# Recognition of an IclR-type helix-turn-helix protein by a minibinder

A glutamate projects from a helix of the target, an HTH iclR-type domain-containing protein, placing a negative charge beside a patch of nonpolar side chains. Nearby loops carry arginines. A 68-residue minibinder faced this mixed surface mainly through its third helix.

Target sequence: MTACHRNTQLSVQIRQILETVPESALPMTYQQLAEALALEPPRTIQRVALTLEELMREDAEQGRPFIAALVVSRQGEGLPAMGFFDLAVELERFPSDPAQYAEAYLAEFRQAMAQRG

Starting binder sequence: GLSKKEKKLLYYFKKFLRAMPEQDYEKARKALKKAEEISGMGLMEMNLDDAVLFAFDWVRRAEDKLAQ

In silico complex, binder last:
């Protein structure tokens, strides 16, 4: 199956979940999101992470805040996984200096929260 | 180019990532412990799912460096 960066079944489900959960449930962890999707092994966390990256590309193309900013790793200080930052820099949405990632992320998180209907 | 240390880490992170879907947790933890010994990172203290995500991102980053 050819990978589609828009409109995969999983990407639609993830966007719907992140758009509809109560604000008090955000941010979600990758593990919580995998559980909400009822994903079965194998590679559930990797599949979630890759799908969030598909959503990032879609959001960037449409000039929207990254909905993926609403998902964080439990590792560290409650930030997204490094793959999020790598992609955000590749998409020219974040500065390339890692010292600025936390500030850029917090701004993005606020924008993603505000964008929710 | 990866350093010698980074090449060893890549090997063990890949072993870890292969063992996890097989539910071979003994092999997975052995590989992760080796990566911890090489890197000095607190990998064995992580929740296993978090360690998978960390290793996944690390491997992709390392392979991107090799492709350049």
């Amino acid at each position: 199956m050819t990978a589609c960066h828009r409109n995969t079944q999983l990407s639609v489900q993830i966007r719907q979940i992140l758009e509809t959960v109560p604000e008090s449930a955000l941010p979600m962890t990758y593990q919580q999101l995998a559980e909400a999707l009822a994903l079965e092994p194998p590679r559930t966390i990797q599949r979630v992470a890759l799908t969030l990256e598909e959503l990032m590309r879609e959001d960037a193309e449409q000039g929207r805040p990254f909905i993926a900013a609403l998902v964080v790793s439990r590792q560290g200080e409650g930030l997204p996984a490094m793959g999020f930052f790598d992609l955000a820099v590749e998409l020219e949405r974040f500065p390339s200096d890692p010292a600025q990632y936390a500030e850029a992320y917090l701004a993005e998180f606020r924008q993603a929260m505000a964008q929710r209907g | 180019g990866l350093s010698k240390k980074e090449k060893k880490l890549l090997y063990y992170f890949k072993k870890f990532l292969r063992a996890m879907p097989e539910q071979d947790y003994e092999k997975a933890r052995k590989a992760l412990k080796k990566a911890e010994e090489i890197s000095g990172m607190g990998l064995m203290e992580m929740n296993l799912d978090d360690a998978v995500l960390f290793a996944f991102d690390w491997v992709r980053r390392a392979e991107d460096k090799l492709a350049q």

All structures and effects on binding were computed, and none was measured. Each round compared one binder mutation with the reference, the best design up to that point.

## Round 1: D50→K

D50→K sent predicted binding sharply downward. In helix 3 of the binder, D50 had formed a hydrogen bond with target Q31, whereas the lysine variant could not be placed reliably. A positive charge may have been unwelcome so near target R74.

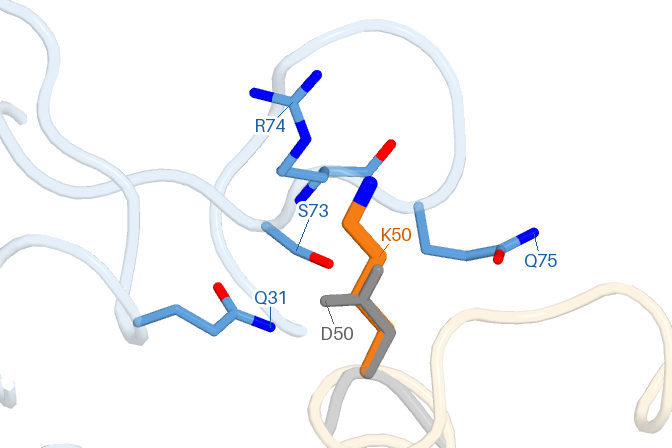
D50→K laid onto the reference pose, with the old side chain gray, the new one orange and target Q31, S73, R74 and Q75 blue. The close-ups each come from a single predicted structure, whose polar contacts are dashed; only those that persist from model to model count as bonds in the text.

## Round 2: R60→K

The R60→K mutation seemed to hurt predicted binding badly. Binder R60, in helix 3, had made a salt bridge with target E53, and no dependable complex emerged with lysine. Since the charge was preserved, the reach or hydrogen-bonding geometry of arginine probably mattered.

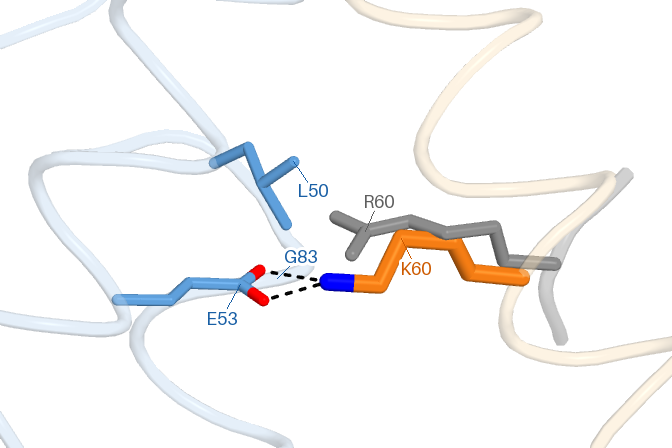
R60→K with target L50, E53 and G83.

## Round 3: V52→E

The V52→E variant was predicted to associate far more readily than the reference, and replaced it. Valine in helix 3 had rested against target Q46, while glutamate only grazed target R43. Elsewhere, binder D50 gained packing and a salt bridge with target R74, and binder P21 met target P42. The benefit may have come from these contacts and from attraction to the arginine-bearing loops.

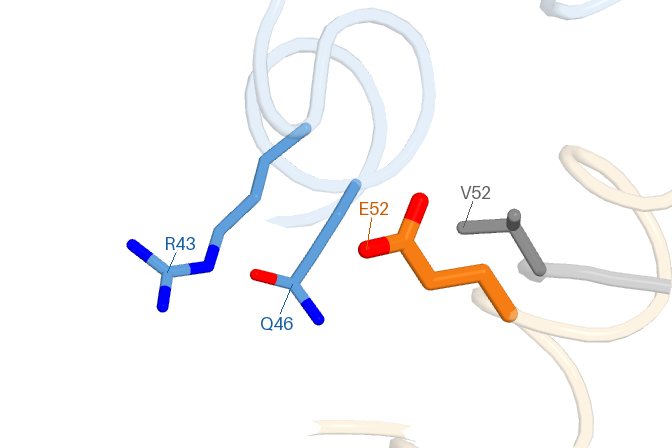
V52→E with target R43 and Q46.

## Round 4: R61→V

With R61→V, the computed affinity fell steeply. From helix 3, binder R61 had lain against target M82 and formed a salt bridge with target D86. Valine has neither the length nor the charge for that double role, which may explain why the variant had no trustworthy binding mode.

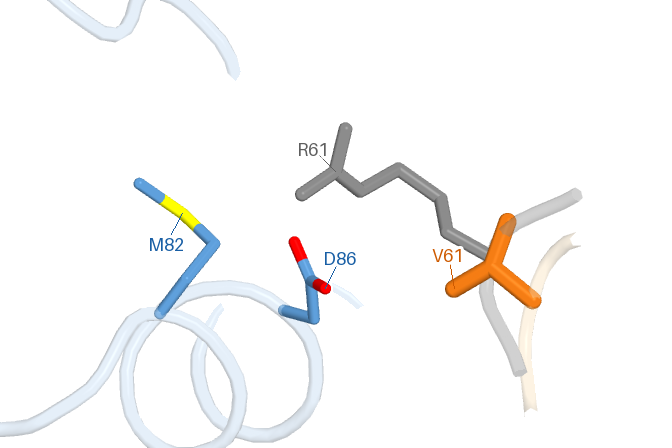
R61→V with target M82 and D86.

## Round 5: E52→Y

For E52→Y, the direction of predicted binding was downward. Tyrosine packed against target R43 and Q46, where glutamate had merely brushed R43, but binder R61 lost its contact with target M82. The added packing apparently did not repay the loss of that contact and of the negative charge.

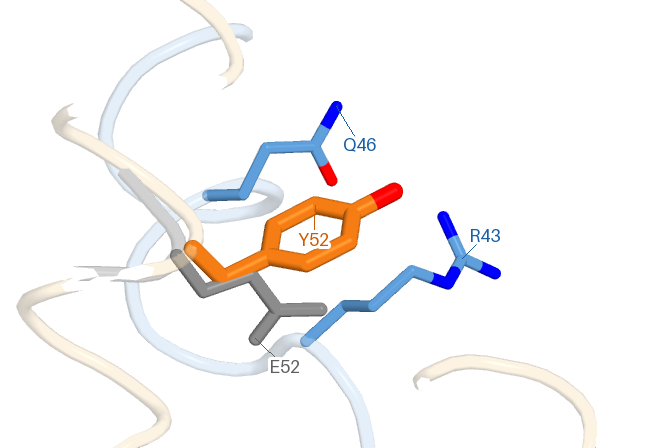
E52→Y with target R43 and Q46.

## Round 6: R61→N

R61→N appeared to do severe harm to modelled binding. Asparagine made a hydrogen bond to target D86 but gave up the salt bridge and the packing against target M82. New hydrogen bonds, from binder E52 to target Q46 and from binder D57 to the M82 backbone, did not compensate. A neutral polar link thus seemed a poor substitute for a long, charged side chain.

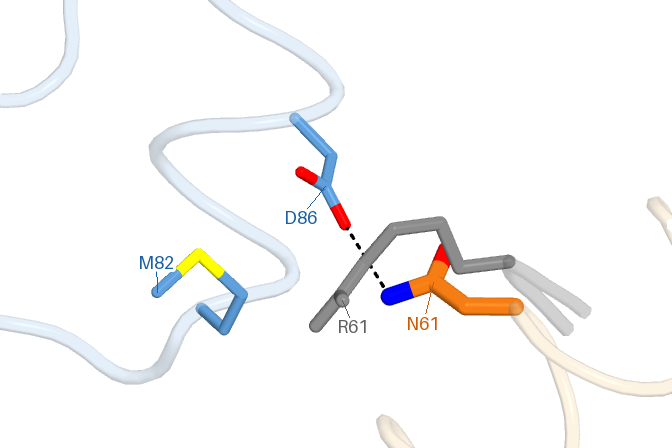
R61→N with target M82 and D86.

## Round 7: D50→N

The D50→N variant was expected to bind less readily than the reference. Aspartate had contacted target R74 and Q75 and formed a salt bridge with R74. Asparagine only skimmed target S73, and binder M46, in a loop, lost its contact with Q75. Because the two side chains are similar in size, charge was the likely difference.

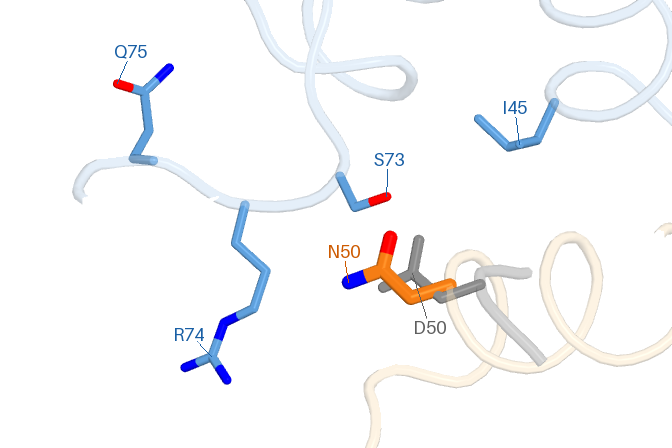
D50→N with target I45, S73, R74 and Q75.

## Round 8: D57→M

With D57→M, predicted affinity dropped far below that of the reference. Binder D57, in helix 3, had sat close to the like charge of target E53, but it also touched target M82 and hydrogen-bonded to the backbone of target G83. Methionine left the binder's placement uncertain. Removing the repulsion was apparently not enough when hydrogen bonding went with it.

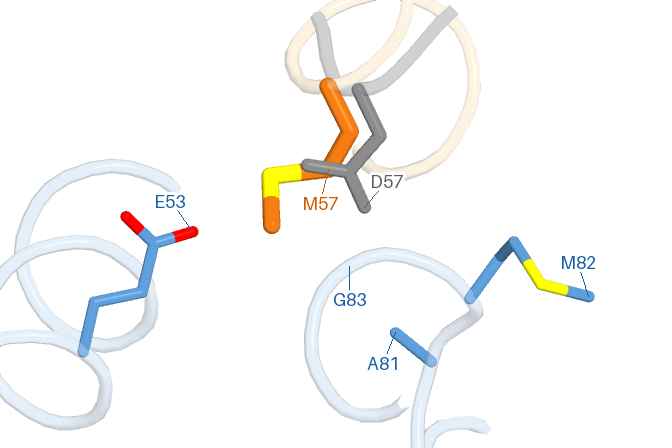
D57→M with target E53, A81, M82 and G83.

## Round 9: E52→R

E52→R moved computed binding strongly downward. The glutamate had lain at the fringe of target R43, and the arginine variant found no convincing orientation. Repulsion between the two arginines was a plausible cause.

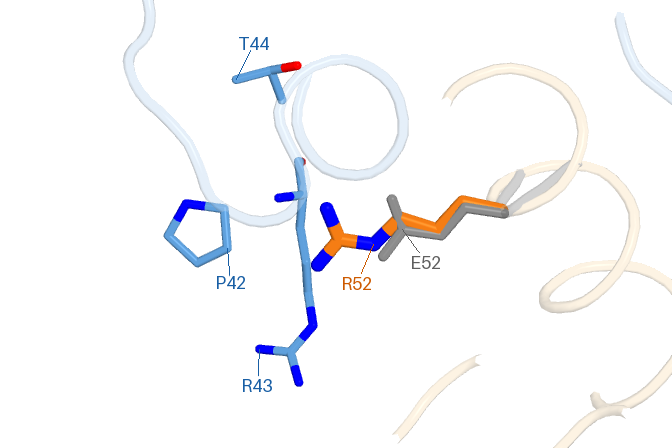
E52→R laid onto the reference pose, with target P42, R43 and T44.

## Round 10: E52→L

The E52→L mutation seemed very damaging to predicted binding. Glutamate's light contact with target R43 gave way to a complex too uncertain to interpret. Leucine introduces no repelling charge, so the result suggested that the carboxylate itself had been useful, as had the comparison with valine.

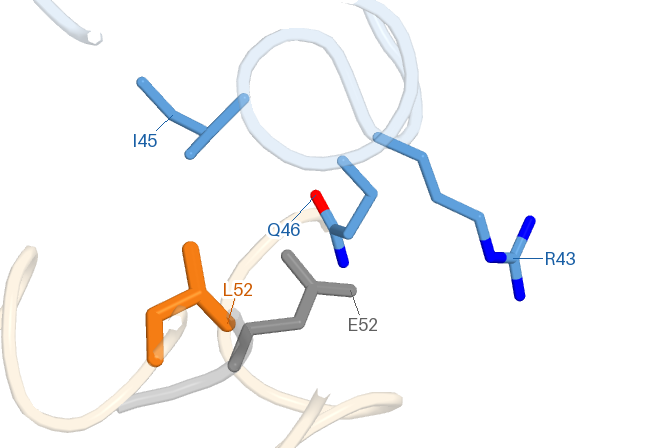
E52→L with target R43, I45 and Q46.

## Round 11: R61→G

The R61→G variant was modelled as associating much less readily than the reference. Arginine had engaged both target M82 and D86, whereas glycine kept no persistent contact with the target. Its flexibility may also have weakened helix 3.

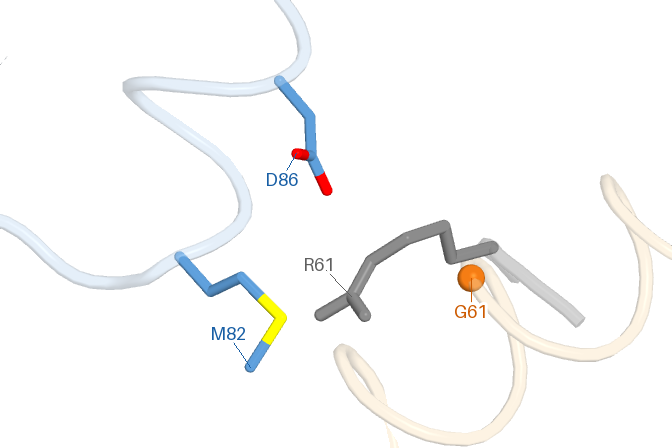
R61→G with target M82 and D86.

## Round 12: D57→Y

With D57→Y, predicted affinity rose, and the mutation joined V52→E in the reference. Tyrosine gave up aspartate's hydrogen bond to the target G83 backbone, but spread across target A49, E53, A81, M82 and G83 and hydrogen-bonded to E53. A neighbour of like charge had become a partner. Given the result with methionine, the advantage probably lay in combining a broad ring with a polar hydroxyl.

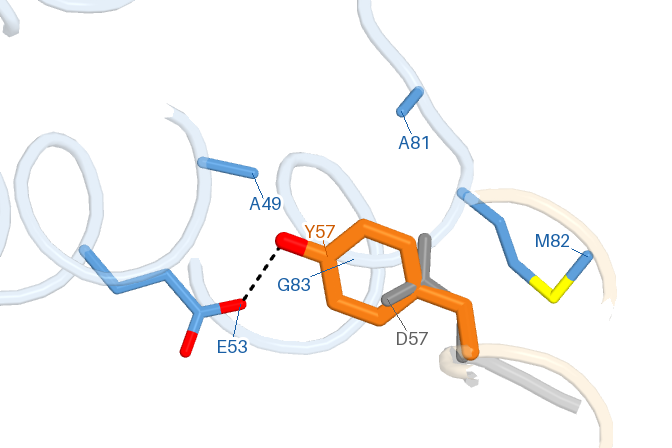
D57→Y with target A49, E53, A81, M82 and G83.

## Round 13: E52→A

After E52→A, expected binding went steeply downward. A marginal contact with target R43 was exchanged for a marginal one with target Q46, and binder D50 no longer packed against target R74. These small shifts hardly explained so large a loss, though attraction at a distance could have contributed to glutamate's advantage.

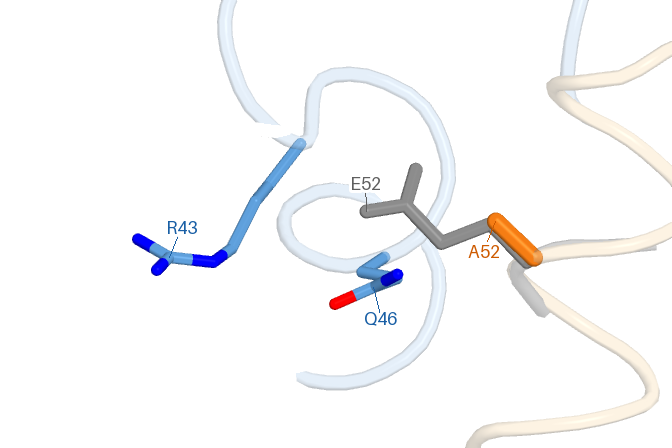
E52→A with target R43 and Q46.

## Round 14: F56→N

F56→N appeared to cost a great deal of predicted affinity. The ring of binder F56, in helix 3, had rested on target Q46 and L50, and without it no reliable arrangement was found. A small polar amide was probably unable to cover that stretch of target helix, especially the leucine.

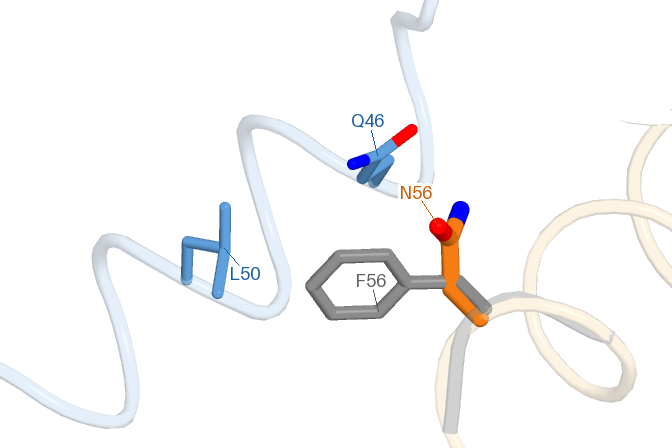
F56→N laid onto the reference pose, with target Q46 and L50.

## Round 15: R60→M

The R60→M variant was computed to bind far less readily than the reference. Methionine is long but uncharged, so it could not reproduce the salt bridge to target E53, and the binder's position became ill defined. Together with the lysine result, this pointed to a need for the guanidinium group.

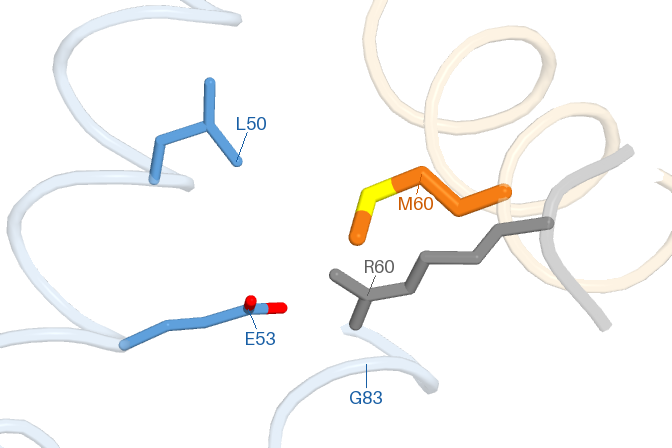
R60→M with target L50, E53 and G83.

## Round 16: P21→D

With P21→D, the modelled affinity rose, and the variant became the reference. Proline in binder helix 1 had leaned on target P42 and R43. Aspartate kept the R43 contact and added a salt bridge to it, the likeliest source of the gain. Binder Q23 also met target P41, and binder E52 packed against and hydrogen-bonded to target Q46, while binder Y57 lost its packing against target E53 but kept the hydrogen bond.

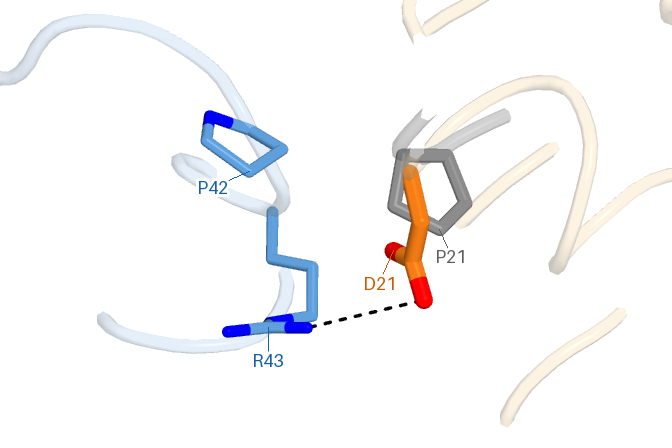
P21→D with target P42 and R43.

## Round 17: L53→T

L53→T turned predicted binding sharply downward. Leucine in binder helix 3 had nestled against target Y30, I45 and A81, whereas threonine scarcely reached the last two. Binder D50 lost its salt bridge to target R74, and binder E52 its packing against target Q46. A new contact from binder D21 to target P42 and a hydrogen bond from D50 to the target Q75 backbone did not make up for this. Threonine was probably too short and polar for the patch.

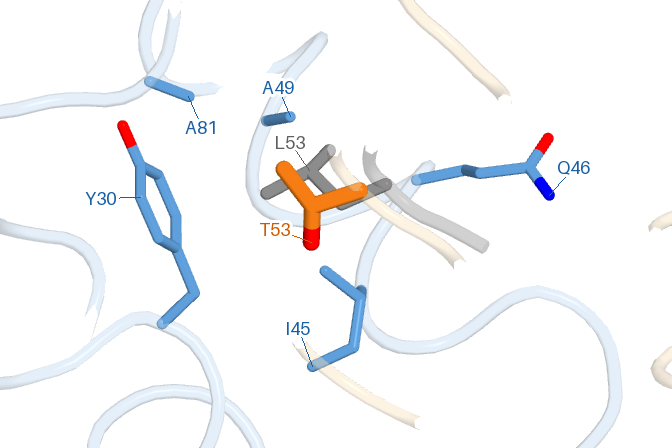
L53→T with target Y30, I45, Q46, A49 and A81.

## The resulting design

The best design of the series was the reference from round 16, carrying P21→D/V52→E/D57→Y. It was predicted to bind far better than the starting binder, and its interface was modelled with confidence.

Final binder sequence: GLSKKEKKLLYYFKKFLRAMDEQDYEKARKALKKAEEISGMGLMEMNLDDAELFAFYWVRRAEDKLAQ

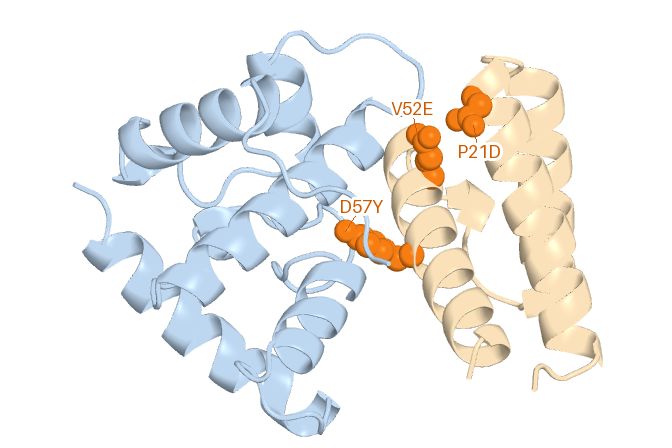
The whole final complex, with the target pale blue, the binder pale orange and the side chains of P21→D/V52→E/D57→Y as orange spheres.

## What the target asks of a binder

The predictions favored an interface carried by binder helix 3, with large nonpolar or aromatic side chains at its centre. Leucine at 53 covered target Y30, I45 and A81, and phenylalanine at 56 covered target Q46 and L50. Tyrosine at 57 combined broad packing with a hydrogen bond to target E53. Binder Q23, M46 and F54 added contacts with target P41, Q75 and M82, respectively, but were never varied.

Around that centre, the predictions favored complementary charges. On one side, arginines at binder positions 60 and 61 paired with target E53 and D86. On the other, aspartates at 21 and 50 paired with target R43 and R74, and glutamate at 52, beside target Q46, outranked every alternative tried.

The changes to avoid, by the same predictions, were neutralizing or reversing the binder's acids at 50 and 52, putting small polar residues at 53 or 56, placing methionine at 57, and replacing either arginine, even with lysine at 60.